The target was the esterase YqiA from Orbaceae.

Target sequence: MPTLLYLHGFDSSPGAKKAELLKTWIAENRPDIELLIPQLPFYPEQVAHFLEELMFDRIGEEIGIIGASLGGFYATWLSQCFMLPAVVINPLVHPAEYLIEYLDKPYQSRQGEVVILTHQHLDDFQVLQLPRIEAPDLIWLLAQTGDEVLPYQQAVEYYALCRQTIESGGNHSFAGFENYIPEVINFLGL

Starting binder: MRKRTLRQEVLFARYRFLYYRRFVRRTEARGRGNFDPEQLRAMRERLRDYEREYRRLLAEAEAADA

Folding the sequences together gives this model.
Amino acid sequence: MPTLLYLHGFDSSPGAKKAELLKTWIAENRPDIELLIPQLPFYPEQVAHFLEELMFDRIGEEIGIIGASLGGFYATWLSQCFMLPAVVINPLVHPAEYLIEYLDKPYQSRQGEVVILTHQHLDDFQVLQLPRIEAPDLIWLLAQTGDEVLPYQQAVEYYALCRQTIESGGNHSFAGFENYIPEVINFLGL
Amino acid sequence: MRKRTLRQEVLFARYRFLYYRRFVRRTEARGRGNFDPEQLRAMRERLRDYEREYRRLLAEAEAADA
């Protein structure tokens, strides 16, 4: 059974808009695809552990990955660990730098937990950071220049050897994502 | 990140090879529309490297079991 794994962004949930668009499209067009939209742990080492266990539990299945924002960082890491195809959407490329403003401050997550990002967690992000993409053929970057949260130029640079679609305008949520779903499914080999 | 045992490294290398092989085979079967010949050559070379790494680790693990 082909499996599509969707990795959500920072302090997001499986109910995010892109996840809902995927649910709708798959139900209508490819109900044979198993869509997995897990709730990711808040801390990066826990995410890495969770994703590795998920992959080994499903080892040998046809798996494709989509990741948005921080989920794009994890999708890239997972893709290069297991040689799985991935599409990254407006990805966060340097999470340790971006998340430094949250350092050592209580943060109320959308799940109701009070969490604190520490220096160790930023170091954990650096451990997961791939300095280069070993197999760039496996990754397709979708980015919009109107992203008001993340500078798209960082993604263009980091994913320079990967397939890229850089749309003029748009926003961080990637306006019009639904129009890419058929080609995304085809790229992922599902 | 925890260090893997040799057995875990063998398992990991095996599936990296098999997943990448699936991707390359699927790309070739569906036509090569998004990849030029140089990219396809690089993909095939990478696939061979992953197979060699898997075979090397498997041989190492079998020798350690002796």

All structures and binding effects were computed, not measured.

## Variant 1

Change: arginine 16 to leucine and arginine 46 to tyrosine. Predicted hold on the target: far looser than that of the incumbent, the best design so far.

Arg16, on the binder's first helix, had hydrogen-bonded to the target's Gln80 and Cys81 backbone and paired with Glu134. Arg46, on the second, had paired with target Asp137. Removing both charges beside these acids probably hurt, though no reliable pose emerged.

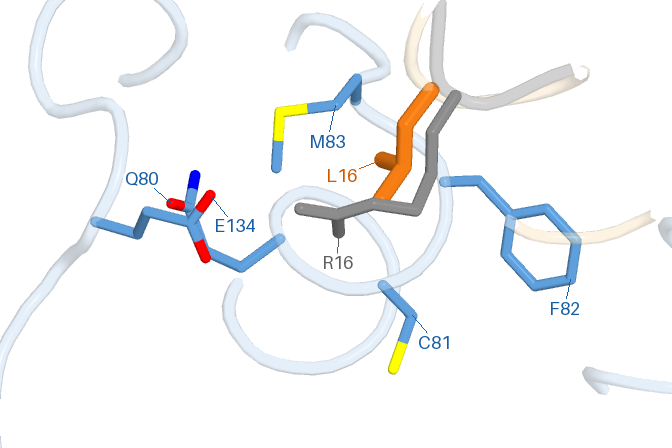
Arginine 16 to leucine, overlaid on the earlier pose near target Gln80, Cys81 and Glu134, with the old side chain gray, the new orange and the target blue. Dashes in these pictures mark polar contacts in a single prediction; the discussion ignores those that don't recur across predictions.

## Variant 2

For tyrosine 20 to phenylalanine with arginine 30 to methionine, the predicted result was a large loss in binding.

On the first helix, Tyr20 had hydrogen-bonded to target Asp137, and Arg30 to target Asn186. Neither replacement could donate such a bond, and the binder's placement became uncertain.

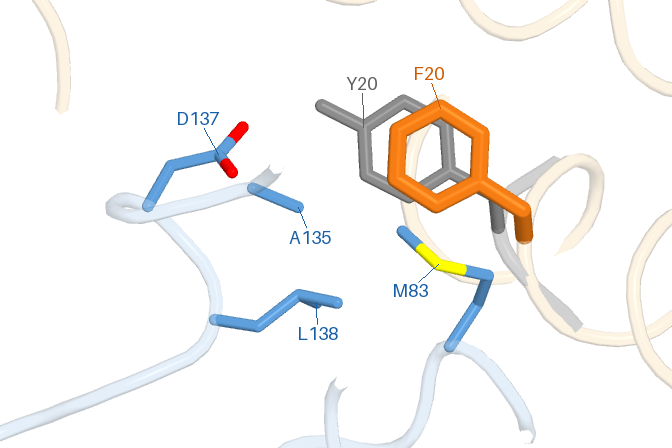
Tyrosine 20 to phenylalanine, with target Met83, Asp137 and Leu138.

## Variant 3

Tyrosine 19 to asparagine and arginine 30 to alanine likely made the binder tighter, and this variant became the incumbent.

Tyr19 had bonded to the target's Gly60 and Glu61 backbone. The shorter Asn19 bonded to the Phe82 backbone instead, still touching Met83 and Leu84, while binder Tyr15 gained contact with target Met55 and Phe82. The helix may have seated better. Ala30 gave up target Asn186, so that bond appeared dispensable.

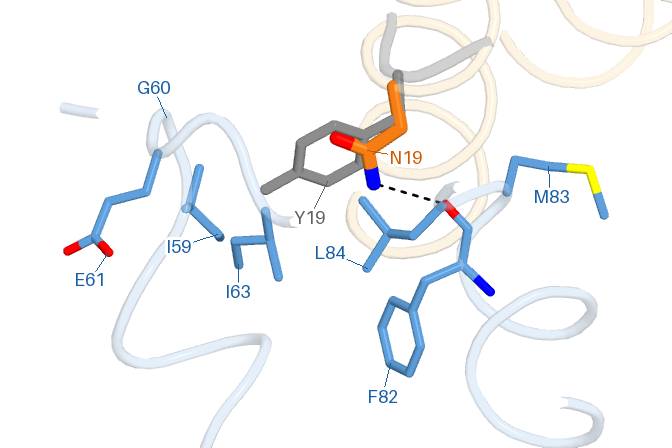
Tyrosine 19 to asparagine, with target Gly60, Glu61, Phe82, Met83 and Leu84.

## Variant 4

With arginine 16 to methionine and phenylalanine 35 to asparagine in place, predicted engagement was far worse than the incumbent's.

Methionine could not supply Arg16's polar bonds, and the binder's loop lost the ring that had rested against target Asp137. No dependable pose remained to show which mattered more.

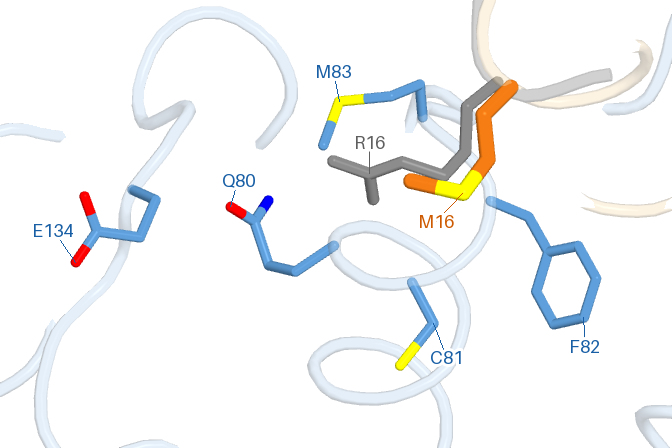
Arginine 16 to methionine, with target Gln80, Cys81, Met83 and Glu134.

## Variant 5

After arginine 2 to glutamine, tyrosine 15 to asparagine and arginine 26 to phenylalanine, modelled engagement persisted essentially unchanged. The incumbent stayed.

Position 2 lost only a glancing contact. Asn15 surrendered most of Tyr15's packing against target Met55, Phe56, Ile59 and Phe82, whereas Phe26 kept target Gly189 and added Asn186. Loss and gain may have cancelled.

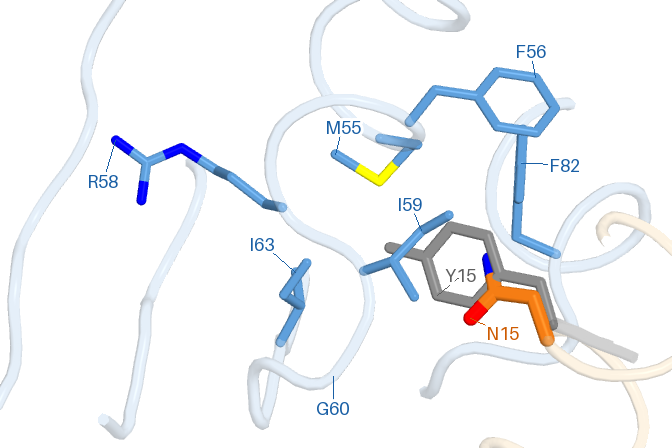
Tyrosine 15 to asparagine, with target Met55, Phe56, Ile59 and Phe82.

## Variant 6

Change: asparagine 19 to tyrosine, arginine 22 to isoleucine and tyrosine 50 to phenylalanine. Expected hold: much looser.

Tyr19 traded the target's Phe82 backbone for Gly60, and Ile22 lost touch with target Glu62. On the second helix, Phe50 kept its packing but lacked the hydroxyl that had bonded to target Glu134. Any of these polar changes could have contributed.

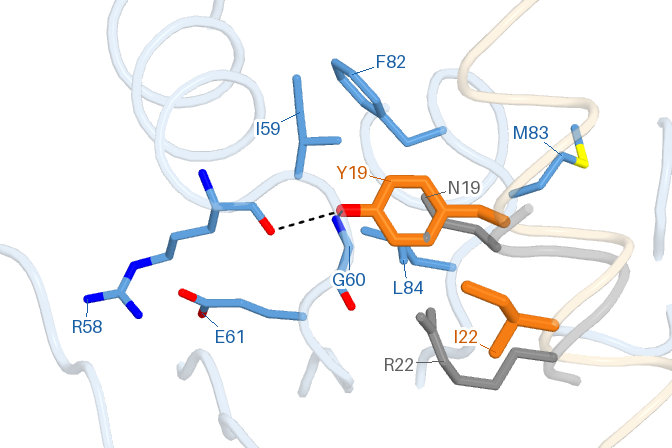
Asparagine 19 to tyrosine and arginine 22 to isoleucine, with target Gly60, Glu61, Phe82 and Met83.

## Variant 7

For arginine 4 to leucine, glutamine 8 to glutamate and phenylalanine 12 to valine, the computed result was a gain in binding. All three were carried forward.

Leu4, in the opening loop, exchanged a salt bridge with target Glu52 for packing against Phe56, which the previously idle position 8 also reached. Val12 kept target Phe56 and Phe82 but released Cys81, and binder Met1 settled against Cys81 and Phe82. The smaller valine may have let the N-terminus cover this hydrophobic patch.

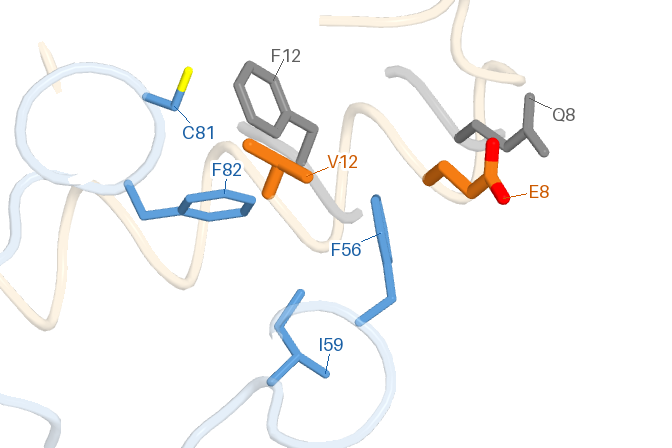
Phenylalanine 12 to valine and glutamine 8 to glutamate, with target Phe56, Cys81 and Phe82.

## Variant 8

Arginine 16 to isoleucine and arginine 46 to lysine likely loosened binding relative to the new incumbent.

Ile16 still touched target Phe82 and Met83 but made none of arginine's polar bonds. Lys46 bonded to the target's Glu134 backbone and lost the Asp137 salt bridge. Keeping a positive charge there seemed insufficient to rescue the pair.

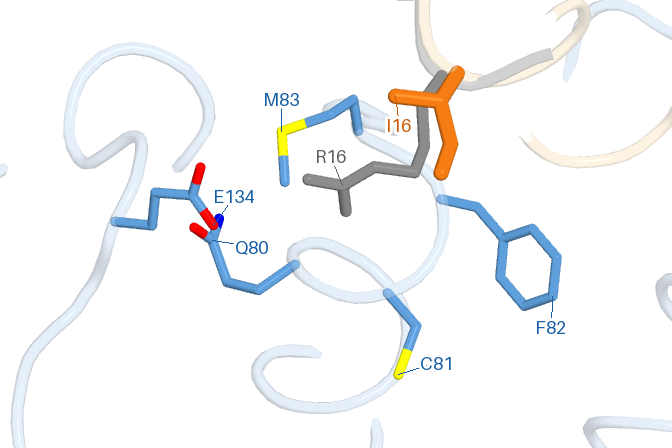
Arginine 16 to isoleucine, with target Gln80, Cys81, Phe82, Met83 and Glu134.

## Variant 9

With glutamate 8 to lysine and tyrosine 20 to phenylalanine in place, the target was predicted to be engaged less well.

Lys8 still lay against target Phe56. Phe20 kept target Met83 and Leu138 but lost Asp137, and binder Met1 lost its packing. Both variants containing Phe20 had fared poorly, implicating the hydroxyl without isolating it.

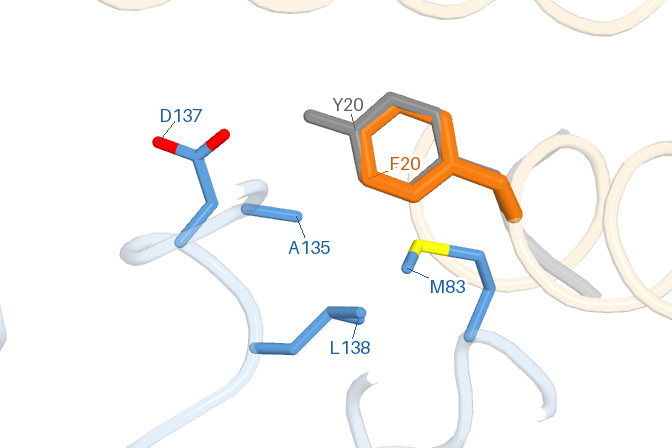
Tyrosine 20 to phenylalanine, with target Met83, Asp137 and Leu138.

## Variant 10

After methionine 1 to tyrosine and arginine 16 to valine, modelled engagement waned.

Tyr1 left target Cys81 and Phe82 for Ala48, Val127 and Leu128, staying near Glu52. Val16, like isoleucine, offered packing without hydrogen bonds. The new N-terminal contacts apparently did not repay these losses.

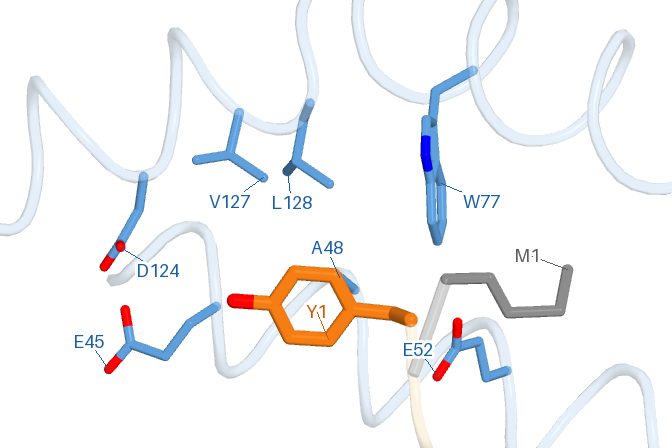
Methionine 1 to tyrosine, with target Ala48, Glu52, Val127 and Leu128.

## Variant 11

Change: valine 12 to methionine, phenylalanine 35 to glycine and tyrosine 50 to arginine. Predicted hold: looser.

Met12 touched the same target residues as valine, but binder Met1 lost Cys81 and Phe82, perhaps through crowding. Gly35 abandoned target Asp137. Arg50 kept Met83 but lost Glu134, so complementary charge did not guarantee a salt bridge.

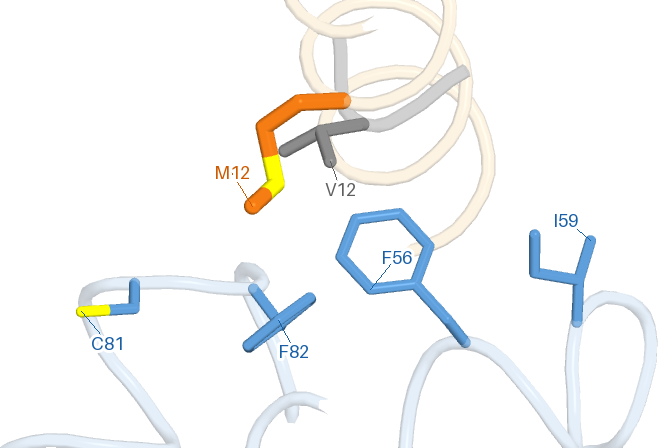
Valine 12 to methionine, with target Phe56, Cys81 and Phe82.

## Variant 12

For arginine 16 to glutamine with methionine 43 to threonine, the computed result was parity in binding, and the incumbent remained.

Gln16 lost the target's Gln80 and Glu134 but preserved a hydrogen bond to the Cys81 backbone. On the second helix, Thr43 replaced packing against target Asp137 with a hydrogen bond. Hydrogen bonding at position 16 may thus have mattered more than charge, although Thr43 could have compensated.

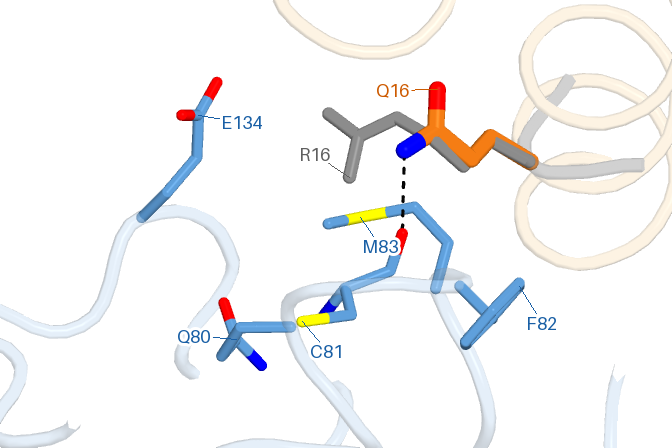
Arginine 16 to glutamine, with target Gln80, Cys81, Met83 and Glu134.

## Variant 13

Glutamate 8 to methionine, methionine 43 to leucine and arginine 46 to isoleucine likely made a far looser binder.

The pose shifted, and position 8 moved from target Phe56 to Glu52. Leu43 and Ile46 made no lasting contact, whereas their predecessors had both met target Asp137. Branched hydrocarbons were probably poor partners for that carboxylate.

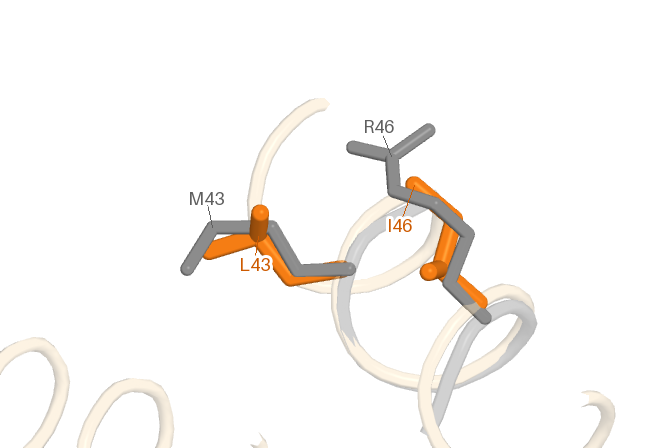
Arginine 46 to isoleucine and methionine 43 to leucine, with the old binder overlaid on the new pose and no target residue near enough to draw.

## Variant 14

With leucine 11 to methionine and phenylalanine 35 to lysine in place, predicted engagement matched the incumbent's, and neither mutation was kept.

Met11 turned a marginal contact with target Ile59 into packing, while Lys35 lost target Asp137. Either the effects balanced or both were minor.

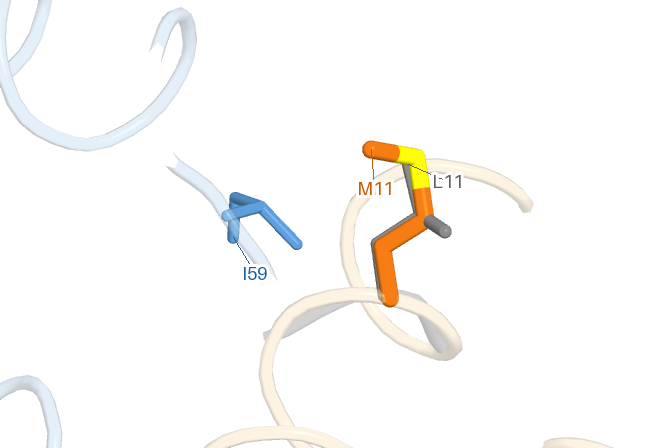
Leucine 11 to methionine, with target Ile59.

## Variant 15

After leucine 11 to phenylalanine, valine 12 to proline and phenylalanine 35 to tryptophan, modelled engagement waned sharply.

Phe11 reached target Phe56 and Ile59, and Trp35 retained Asp137. Pro12, however, lost target Phe56 and Phe82, and binder Met1 lost its packing too. Proline lacks a backbone NH and may have distorted the first helix.

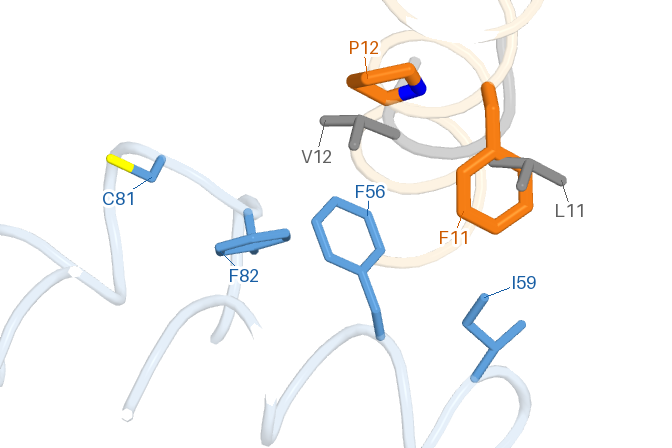
Valine 12 to proline and leucine 11 to phenylalanine, with target Phe56, Ile59 and Phe82.

## Variant 16

Change: asparagine 19 to valine and tyrosine 20 to histidine. Expected hold: far looser.

Valine could not reproduce Asn19's bond to the target's Phe82 backbone, and the shorter histidine may not have reached Asp137. Without a trustworthy pose, both explanations remained tentative.

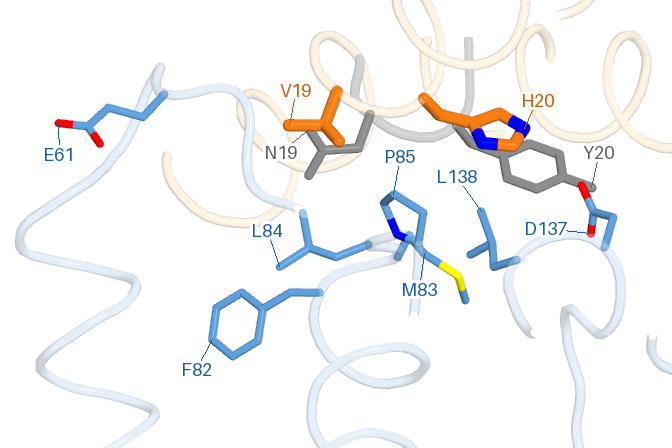
Tyrosine 20 to histidine and asparagine 19 to valine, with target Phe82, Met83, Asp137 and Leu138.

## What the predictions favored

The best design was variant 7, which inherited variant 3's mutations. It had a confidently modelled interface and was predicted to bind far better than the start.

Final binder: MRKLTLREEVLVARYRFLNYRRFVRRTEAAGRGNFDPEQLRAMRERLRDYEREYRRLLAEAEAADA

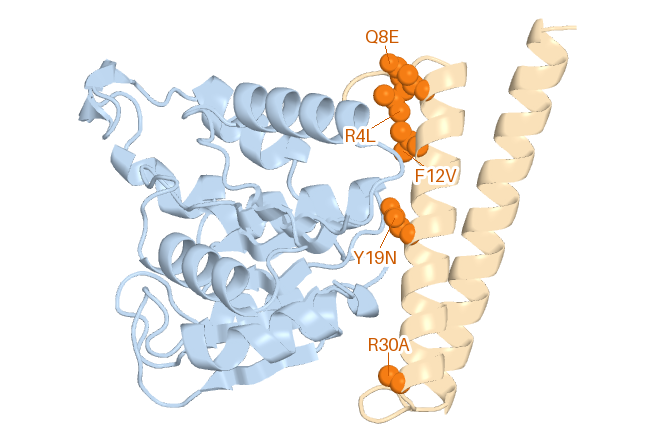
The final complex, with the target pale blue, the binder pale orange and side chains that differ from the start as orange spheres.

Because mutations always came in groups, preferences at single positions remained inferences. Over the target's Phe56, Cys81 and Phe82, the predictions favored hydrophobic cover from binder Met1, Leu4 and a compact Val12. Along the target backbone from Gln80 to Phe82, they favored hydrogen-bond donors: arginine or possibly glutamine at binder position 16, and asparagine at 19. Around target Met83, Glu134 and Asp137, they favored Tyr20 and Tyr50, which combined packing with hydroxyl bonds, together with Arg46.

Binder positions 15, 30 and 35 tolerated some substitutions. The mutations to avoid, on these predictions, were nonpolar residues at 16, branched hydrocarbons at 43 and 46 together, proline at 12, and loss of the tyrosine hydroxyls at 20 and 50.